A nanobody against the RNA polymerase alpha subunit of Sphingobacterium

A protein surface that mixes hydrocarbon with charge makes conflicting demands on a binder. Nonpolar side chains favor being covered, whereas charged ones give up their water only at a cost, which a suitable partner must repay. The site considered here, on the alpha subunit of Sphingobacterium DNA-directed RNA polymerase (possibly a single domain of it), mixes both along a loop and its neighboring helices. Every gain, loss or lack of change described below is estimated by computation, as is every structure, and none is measured.

The target sequence is: MNPSEIISKLKELQARGEHMVSISELLDFIQRRNEELLYGVDLFNERFSLDPQLVTLLNDHGINTVGDLCSKSITDLLRIKSFGKRRGYQIYDFLRQFNLKLAP

The starting nanobody is: QVQLVESGGGLVRTGGSLRLSCAASGSISSDSNFKWYRQAPGLQREWIATINSRGETLYASSVEGRFTGSRENEETVYLYLNNLEPEDTAVYYCEVSFLYSAPRYWGQGTQVTVSS

The predicted pose of the binder on its target:
């Protein structure tokens, strides 16, 4: 999350005469920006701590980026051979770090 | 803006080898992450290799042990294709992405044809 982007949004609202900002509106802005920043990011990069064997399995099934991963439900992932509950927990823990979720 | 040019494709016999090159130009940063894909006629585009910003590699199960990716620098990567089989016939594409980059950039591809 980039604090300067939040500050810029607040300054924009202030310039339009907004005296009150809905917590929901601000959270939606932050979430959309977080998704825009992360969805294109490759799952195999130096800043993620995902198991390389898990990343290879996902890549073999067309899941290459954070966005690809978030487009899948847990049911979709569990259909992948060798993808069981333990790997499901690893994915939940990973996405939670970035305030992201699998598809319903 | 980033432009990618793949090269090094051609016609080879079964068991032959090729080296593919991918050169990126434009706004390239040190966090570049390169991927190789291929697409045979009538099939979906298939991921085959990734070379991350540290030069670490992953390979699809279908090519592991036969293909080797390497990074020359932030702008250039190679894919060494060994022990080629007719099933490896495809257009090979390079893709580059960056940390916090939404767009993915591809070139026009380079044709690899493996004859029996």
């Amino acid at each position: 999350m980039n604090p300067s982007e939040i500050i810029s949004k607040l300054k924009e609202l202030q310039a339009r005469g907004e005296h009150m900002v809905s917590i929901s509106e601000l959270l939606d802005f932050i979430q959309r920006r977080n998704e825009e920043l992360l969805y294109g990011v490759d799952l195999f990069n130096e800043r993620f701590s995902l198991d390389p064997q898990l990343v290879t399995l996902l890549n073999d099934h067309g899941i290459n980026t954070v966005g690809d991963l978030c487009s899948k439900s847990i049911t979709d992932l569990l259909r992948i051979k060798s993808f069981g509950k333990r790997r499901g927990y690893q994915i939940y823990d990973f996405l939670r770090q970035f305030n992201l979720k699998l598809a319903p | 803006q980033v432009q990618l040019v793949e090269s090094g494709g051609g016609l080879v016999r079964t068991g032959g080898s090729l080296r593919l090159s991918c050169a990126a130009s434009g706004s390239i940063s040190s966090d570049s992450n390169f991927k190789w894909y291929r697409q045979a006629p009538g099939l979906q585009r298939e991921w085959i290799a990734t070379i991350n910003s540290r030069g670490e590699t992953l390979y699809a199960s279908s090519v592991e042990g036969r293909f080797t990716g390497s990074r020359e620098n932030e702008e250039t990567v190679y894919l060494y294709l060994n022990n080629l089989e007719p099933e490896d016939t495809a257009v090979y594409y390079c893709e580059v992405s960056f940390l916090y980059s939404a767009p993915r950039y591809w070139g026009q591809g380079t044709q690899v044809t493996v004859s029996s």

Residues are numbered sequentially along each chain, not by an antibody convention. Each mutant is made from, and compared with, the best design so far, called the parent.

The first mutant combines Leu58 to Pro with Ser101 to Asp. In the parent, Leu58 of CDR2 lies against the target's Phe44 and Val55, while Ser101 of CDR3 grazes the target's Leu37. The mutant is predicted to weaken binding, and no reliable complex emerges. Proline may shorten the nonpolar contact and disturb the backbone, while aspartate would bring charge near a leucine.

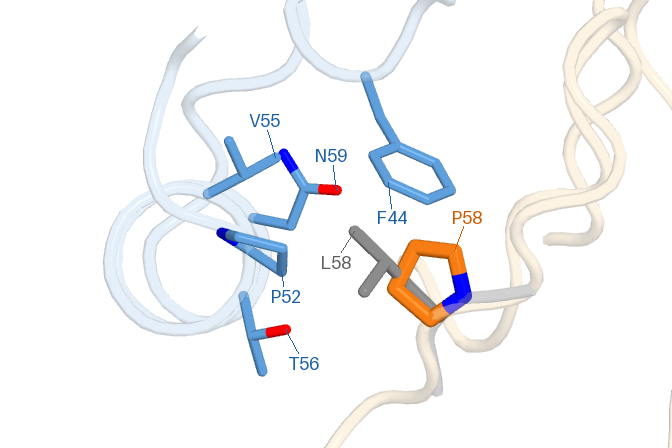
Leu58 to Pro, laid onto the parent's pose near target Phe44 and Val55, with the old side chain gray, the new one orange and target residues blue. Here and below, any dashes link polar atoms that lie close in one sampled model; some don't hold up in repeat predictions, and the text doesn't count them.

Asn33 to Met is paired with Arg54 to Phe. Asn33, in CDR1, touches the target's Asp42 and hydrogen-bonds to the backbone of Phe44; Arg54, in CDR2, forms a salt bridge with the target's Glu46. This mutant scores below the parent and cannot be placed with confidence. Both mutations set hydrocarbon beside a carboxylate, probably leaving it poorly compensated.

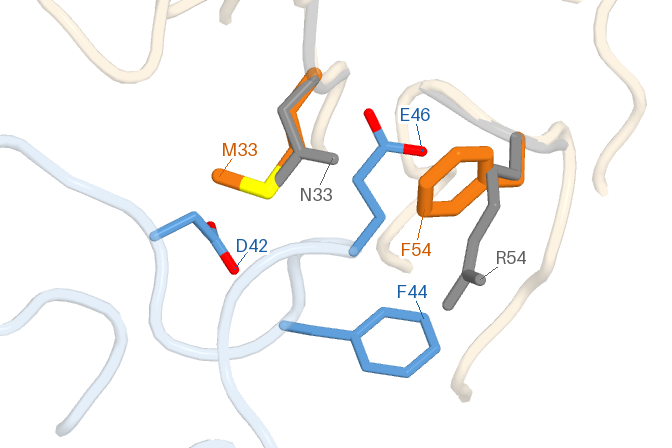
Asn33 to Met and Arg54 to Phe, overlaid on the parent's pose with target Asp42, Phe44 and Glu46.

Leu58 to Thr and Ser101 to Gly again alter the residues meeting the target's Phe44, Val55 and Leu37. The result is expected to be a weaker binder, with an uncertain orientation. Threonine offers less nonpolar surface than leucine, and glycine may loosen CDR3.

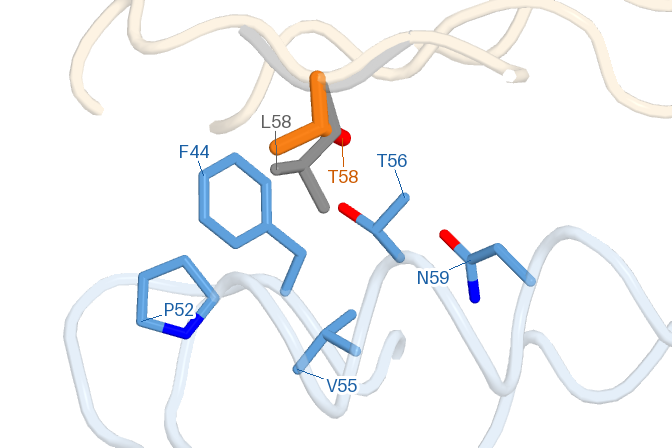
Leu58 to Thr, superposed on the parent's pose beside target Phe44, Pro52 and Val55.

Asn33 to Phe replaces the amide next to the target's Asp42, and Leu58 to Asp replaces the side chain resting on Phe44 and Val55. By the model, the mutant is less likely to bind, and its position is unresolved. Each mutation plausibly mismatches its surroundings, putting a ring beside an acid and an acid beside hydrocarbon.

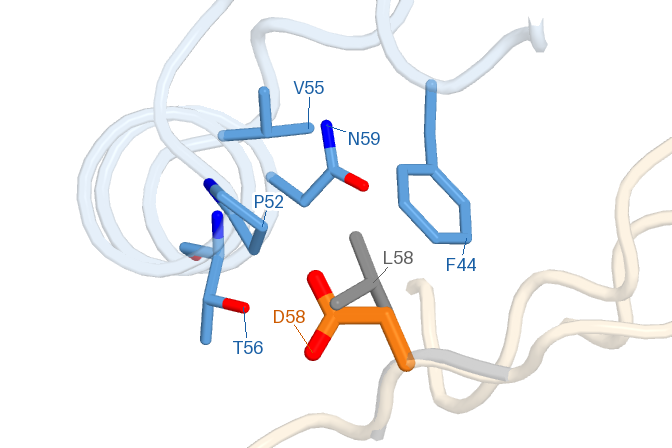
Leu58 to Asp on the parent's pose, near target Phe44 and Val55.

Arg54 to Tyr and Ser101 to Ala change the partner of the target's Glu46 and the light contact with Leu37. Together they are predicted to weaken binding, leaving no dependable arrangement. Tyrosine can donate a hydrogen bond, but that may be a poor substitute for a positive charge.

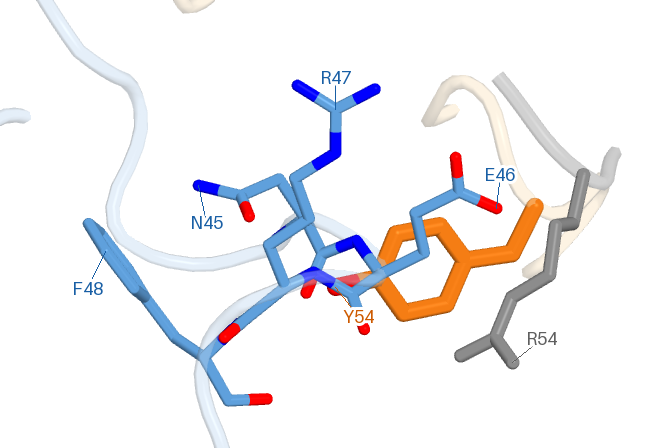
Arg54 to Tyr, overlaid on the parent's pose near target Glu46 and Arg47.

Within CDR3, Ser97 to Asp accompanies Ala102 to Ile. The serine brushes the target's Gly40 and Asp42, and the alanine brushes Glu36 and Gly40. The pair scores below the parent, without a convincing bound structure. The new aspartate could repel Asp42, and isoleucine may be too bulky for its space.

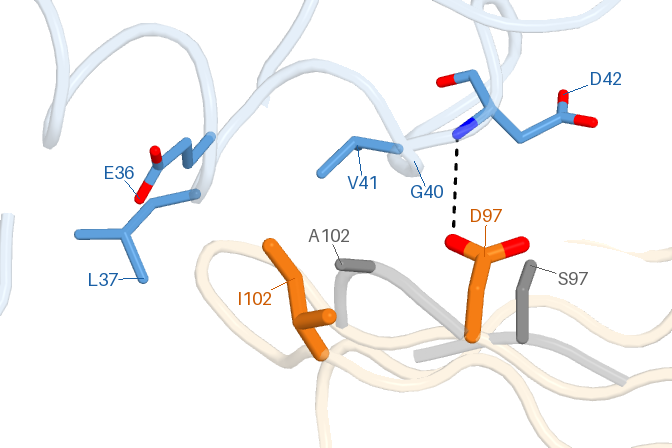
Ser97 to Asp and Ala102 to Ile with target Glu36, Gly40 and Asp42.

Lys35 to Pro is tested with Asn52 to Tyr. Lys35 makes a salt bridge to the target's Asp42 and touches Asn64, while Asn52 sits against the target's Phe44. A weaker binder is expected, and the model settles on no placement. Proline removes the charge pair and could distort the nanobody's strand; tyrosine may also crowd Phe44.

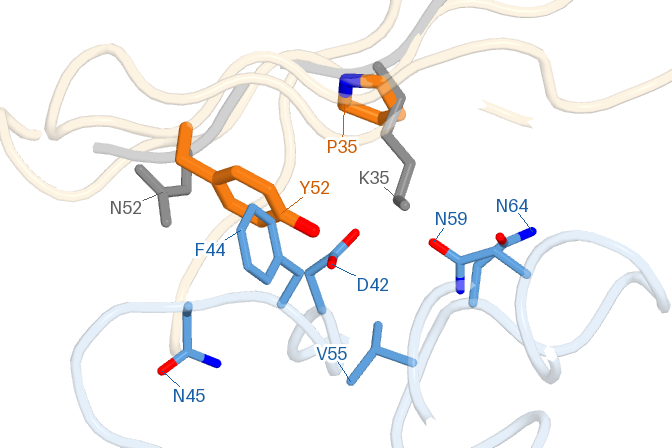
Asn52 to Tyr and Lys35 to Pro, laid onto the parent's pose with target Asp42, Phe44 and Asn64.

Lys35 to Ala alters the same partner of the target's Asp42, this time alongside Ser53 to Glu, at a position just reaching the target's Glu46. The model finds this mutant less likely to bind and gives no trustworthy geometry. Losing a cation and adding an anion, each beside a target acid, suggests an electrostatic penalty.

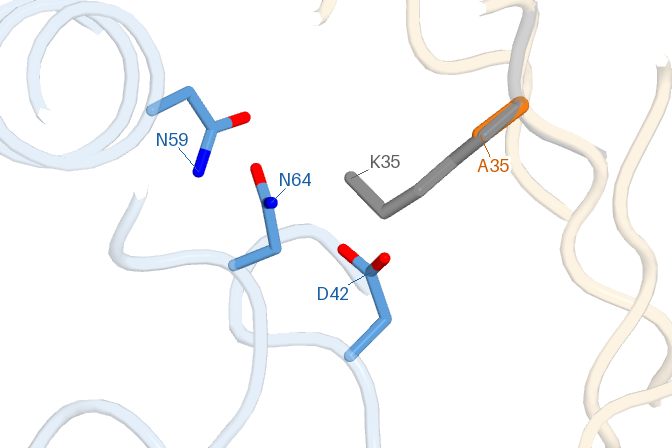
Lys35 to Ala, superposed on the parent's pose near target Asp42, Asn59 and Asn64.

Ser97 to Arg and Ser101 to Ile enlarge residues that only skim the target, at Gly40 and Asp42 and at Leu37 respectively. The mutant scores below the parent and has no well-defined complex. Arginine near an acid and isoleucine near a leucine look complementary, so the contacts do not explain the loss, although room may be limited.

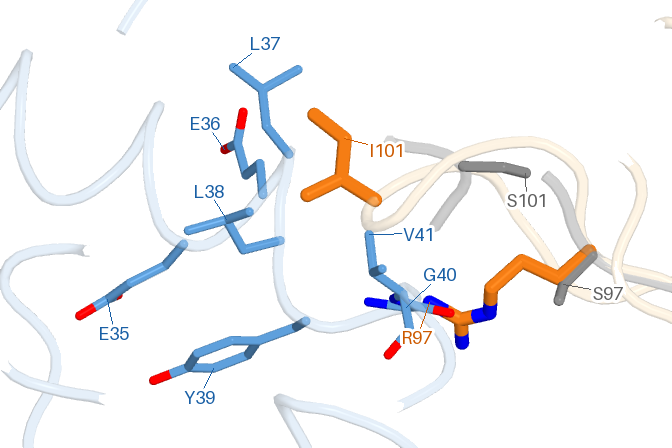
Ser97 to Arg and Ser101 to Ile on the parent's pose, beside target Leu37, Gly40 and Val41.

Asn33 to Thr is combined with Leu99 to Phe. Asn33 contacts the target's Asp42 and the Phe44 backbone, while Leu99, in CDR3, rests on the target's Val41 and Arg47. This mutant is expected to be a much stronger binder and becomes the parent. Phe99 keeps the leucine's contacts and also reaches the target's Leu38, Asn45 and Phe48, probably filling a largely nonpolar hollow more completely. Thr33 stays against Asp42, and the binder's Asn52 now supplies a hydrogen bond to the Phe44 backbone. Elsewhere, the binder's Asp31 gains a backbone hydrogen bond with Asn45, and framework Trp47 meets the target's Thr56. The credit cannot be divided between the mutations.

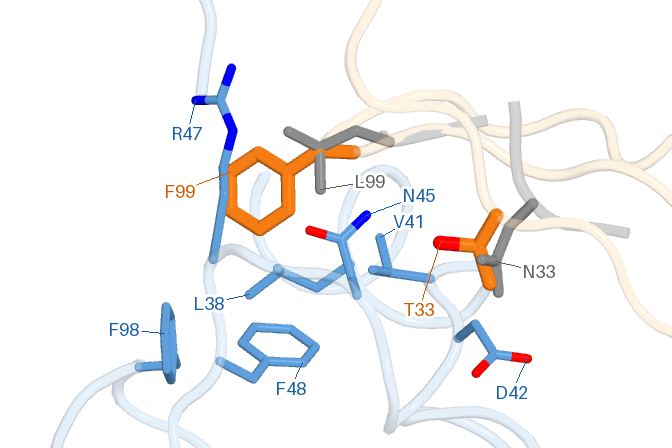
Leu99 to Phe and Asn33 to Thr among target Leu38, Val41, Asp42, Arg47 and Phe48.

Arg54 to Val and Leu58 to Phe are introduced into this parent, where Arg54 pairs with the target's Glu46 and hydrogen-bonds to its backbone, and Leu58 covers Phe44, Pro52 and Val55. The combination is predicted to weaken binding greatly. The nanobody adopts a different orientation, with Val54 making no persistent contact and Phe58 lying against the target's Asp60 and His61. Loss of the charge pair, a poor fit of the ring, or both may displace it.

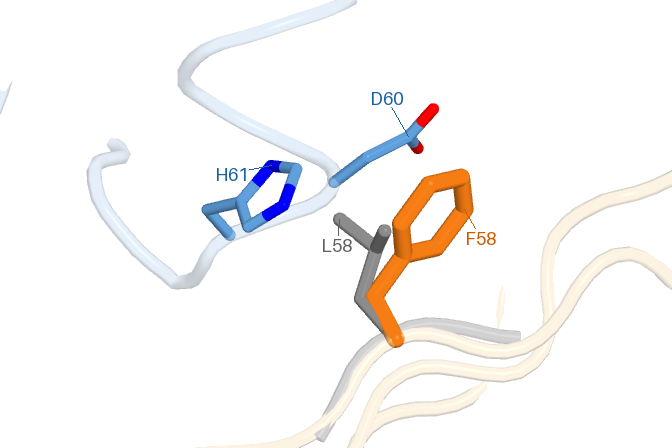
Leu58 to Phe near target Asp60 and His61, with the parent laid onto the new pose.

Arg54 to Met and Phe99 to Tyr change both the salt bridge to the target's Glu46 and the ring lodged among Leu38, Val41 and Phe48. The mutant scores far below the parent and lacks a credible placement. Methionine has length but no charge, and tyrosine may bury a hydroxyl without a partner; either could be responsible.

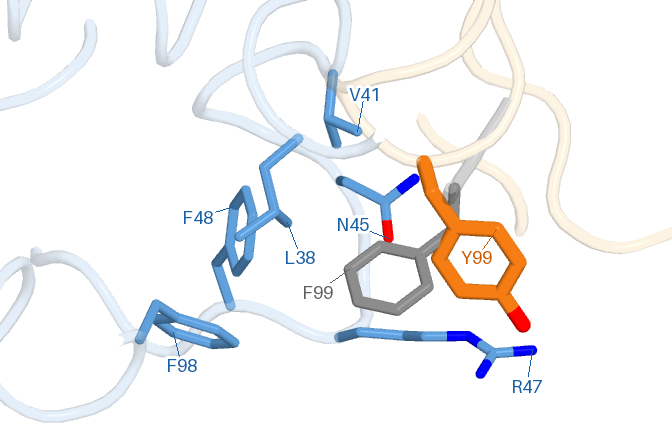
Phe99 to Tyr, overlaid on the parent's pose with target Leu38, Val41, Phe48 and Phe98.

Leu58 to Phe is now paired with Phe99 to Asn, affecting the contact with the target's Phe44, Pro52 and Val55 and that with the hollow around Val41. By the model, this design is less likely to bind. It docks differently, with Phe58 against the target's Glu36 and Asn99 only glancing off Asp28 and Arg32. A small amide presumably cannot replace the ring, though both mutants bearing Phe58 change orientation.

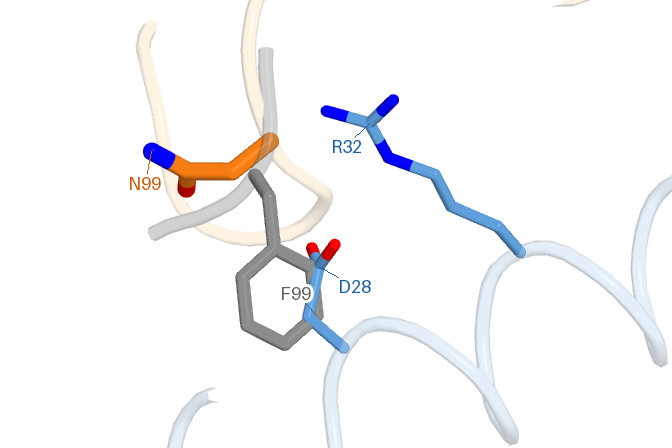
Phe99 to Asn near target Asp28 and Arg32, with the parent superposed on the new pose.

Ser97 to Thr modifies the faint contact with the target's Gly40 and Asp42, while Phe99 to Leu restores the original residue where the ring spans Leu38 to Phe48. Weaker binding is predicted. Thr97 touches what serine did, but Leu99 retains only Val41 and Arg47. The binder's Tyr100 also loses its hold on the target's Met1, and an unfavorable approach of the binder's Glu95 to Asp42 disappears without rescuing the design. The shrunken contact at position 99 is the likelier cause, although Thr97 may contribute.

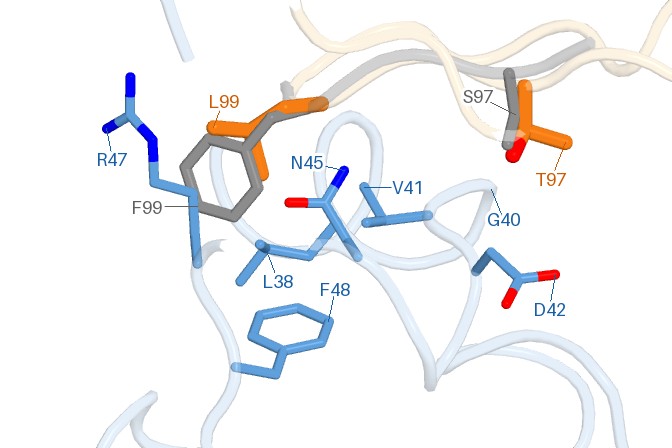
Phe99 to Leu and Ser97 to Thr with target Leu38, Gly40, Val41, Asp42 and Arg47.

Arg54 to Leu, at the partner of the target's Glu46, comes with Tyr100 to His. Tyr100 lies on the target's Met1, Leu37 and Leu38, hydrogen-bonding to Asn34 and the Met1 backbone. This mutant is expected to be a far weaker binder, and its binding mode is undetermined. Leucine forfeits the salt bridge, and the smaller histidine probably cannot reproduce the tyrosine's reach.

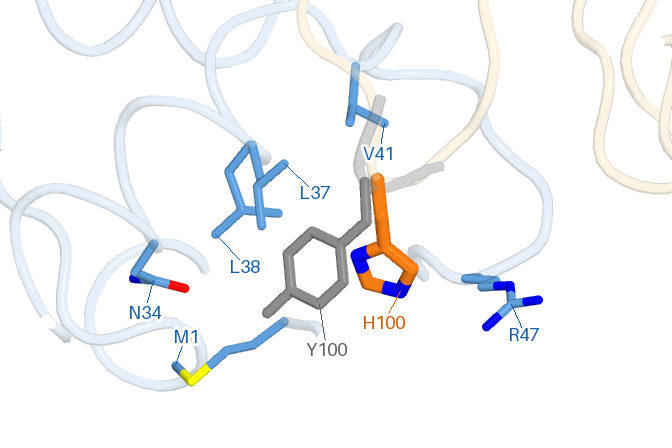
Tyr100 to His on the parent's pose, near target Met1, Asn34, Leu37 and Leu38.

Arg54 to Ala and Phe99 to Leu shorten the side chains facing the target's Glu46 and the hollow around Val41. The mutant scores far below the parent, with no reliable complex. The same leucine cost less when paired with Thr97, which suggests that losing Arg54 adds a penalty of its own.

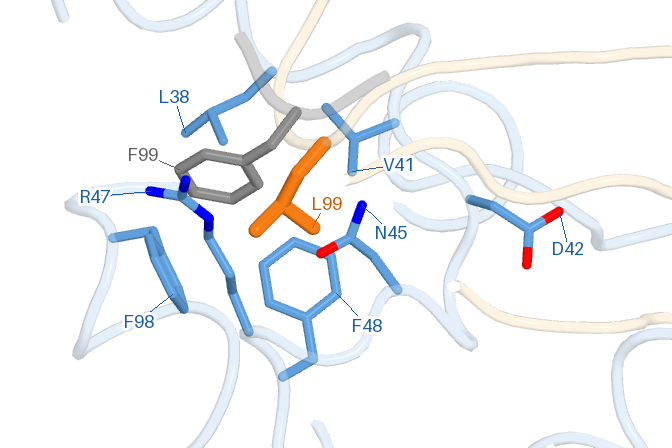
Phe99 to Leu, laid onto the parent's pose among target Leu38, Val41, Arg47 and Phe48.

Arg54 to Lys is joined by Glu56 to Arg, so that both the partner of the target's Glu46 and a residue lying on Phe44 change. The pair is predicted to strengthen binding and is carried forward in the new parent. Lys54 still touches Glu46, though without the arginine's salt bridge or backbone hydrogen bond, and the binder's Ser53 loses its hydrogen bond to that residue. Arg56 remains on Phe44. These contacts alone do not explain the gain, but CDR2 becomes more positive, which plausibly suits the nearby acid.

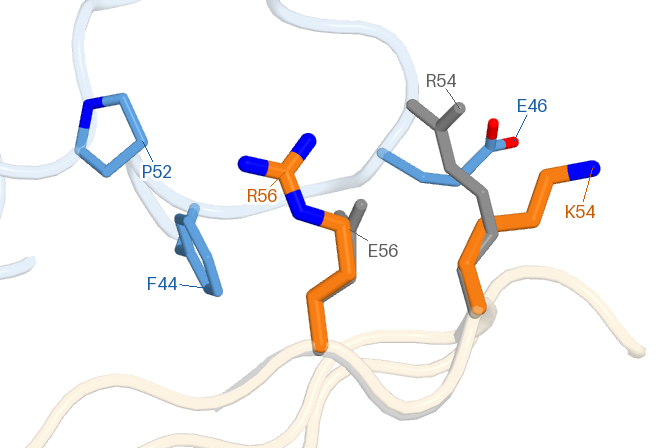
Glu56 to Arg and Arg54 to Lys with target Phe44, Glu46 and Pro52.

Phe99 to Trp accompanies Pro103 to Gly. The phenylalanine contacts the target's Leu38, Val41, Asn45, Arg47 and Phe48, whereas the proline has no lasting contact. The mutant scores above the parent, and both mutations are kept. Trp99 gives up Asn45 but reaches the target's Phe98, suggesting that the larger ring covers more nonpolar surface. Gly103 remains away from the target, though it may help by letting the loop adjust.

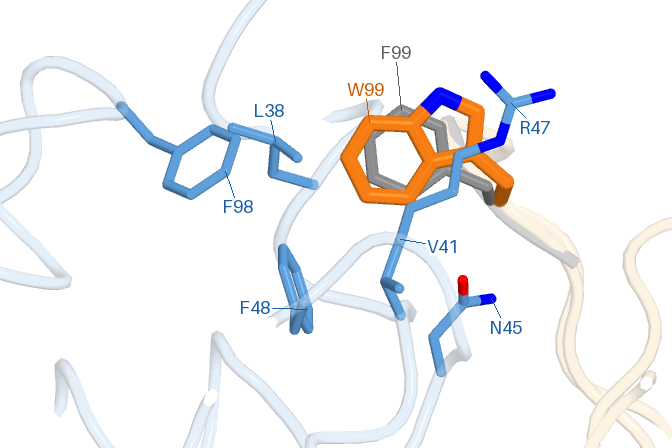
Phe99 to Trp among target Leu38, Val41, Arg47, Phe48 and Phe98.

This last design is the best overall and is expected to be a much stronger binder than the starting nanobody. It carries Thr33, Lys54, Arg56, Trp99 and Gly103, and in its confidently modelled interface Arg56 forms a salt bridge with the target's Glu46.

Its sequence is: QVQLVESGGGLVRTGGSLRLSCAASGSISSDSTFKWYRQAPGLQREWIATINSKGRTLYASSVEGRFTGSRENEETVYLYLNNLEPEDTAVYYCEVSFWYSAGRYWGQGTQVTVSS

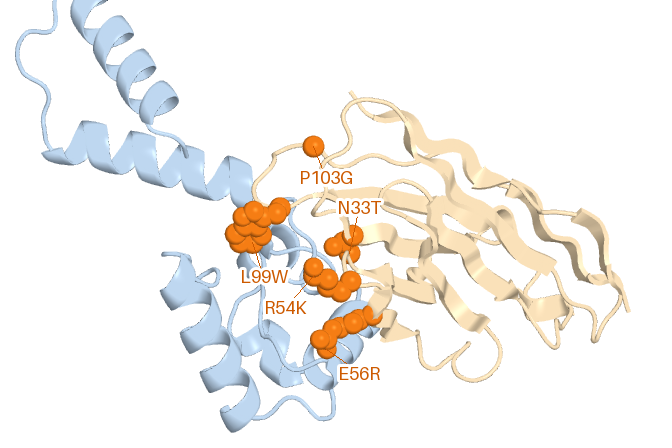
The whole final complex, with the target pale blue, the binder pale orange and side chains that differ from the start shown as orange spheres.

The predictions favor a binder that matches each part of this mixed surface, with the caveat that every mutation was tested in a pair. Position 99 is best served by a large aromatic, phenylalanine or tryptophan, against the target's Leu38, Val41 and Phe48. Tyr100 covers the adjoining Leu37 and Leu38, and Leu58 suits the patch of Phe44, Pro52 and Val55. The target's acids call for cations and small polar neighbors: Lys35 and Thr33 at Asp42, and Lys54 and Arg56 at Glu46, with Asn52 bonding to the Phe44 backbone.

The same predictions discourage uncharged residues at 35 or 54, bulky hydrophobic ones at 33, new acids near the target's carboxylates, and leucine, asparagine or perhaps tyrosine at 99. No mutant replacing Leu58, Ser97 or Ser101 improves on its parent, so even the lightly contacting serines appear best left in place.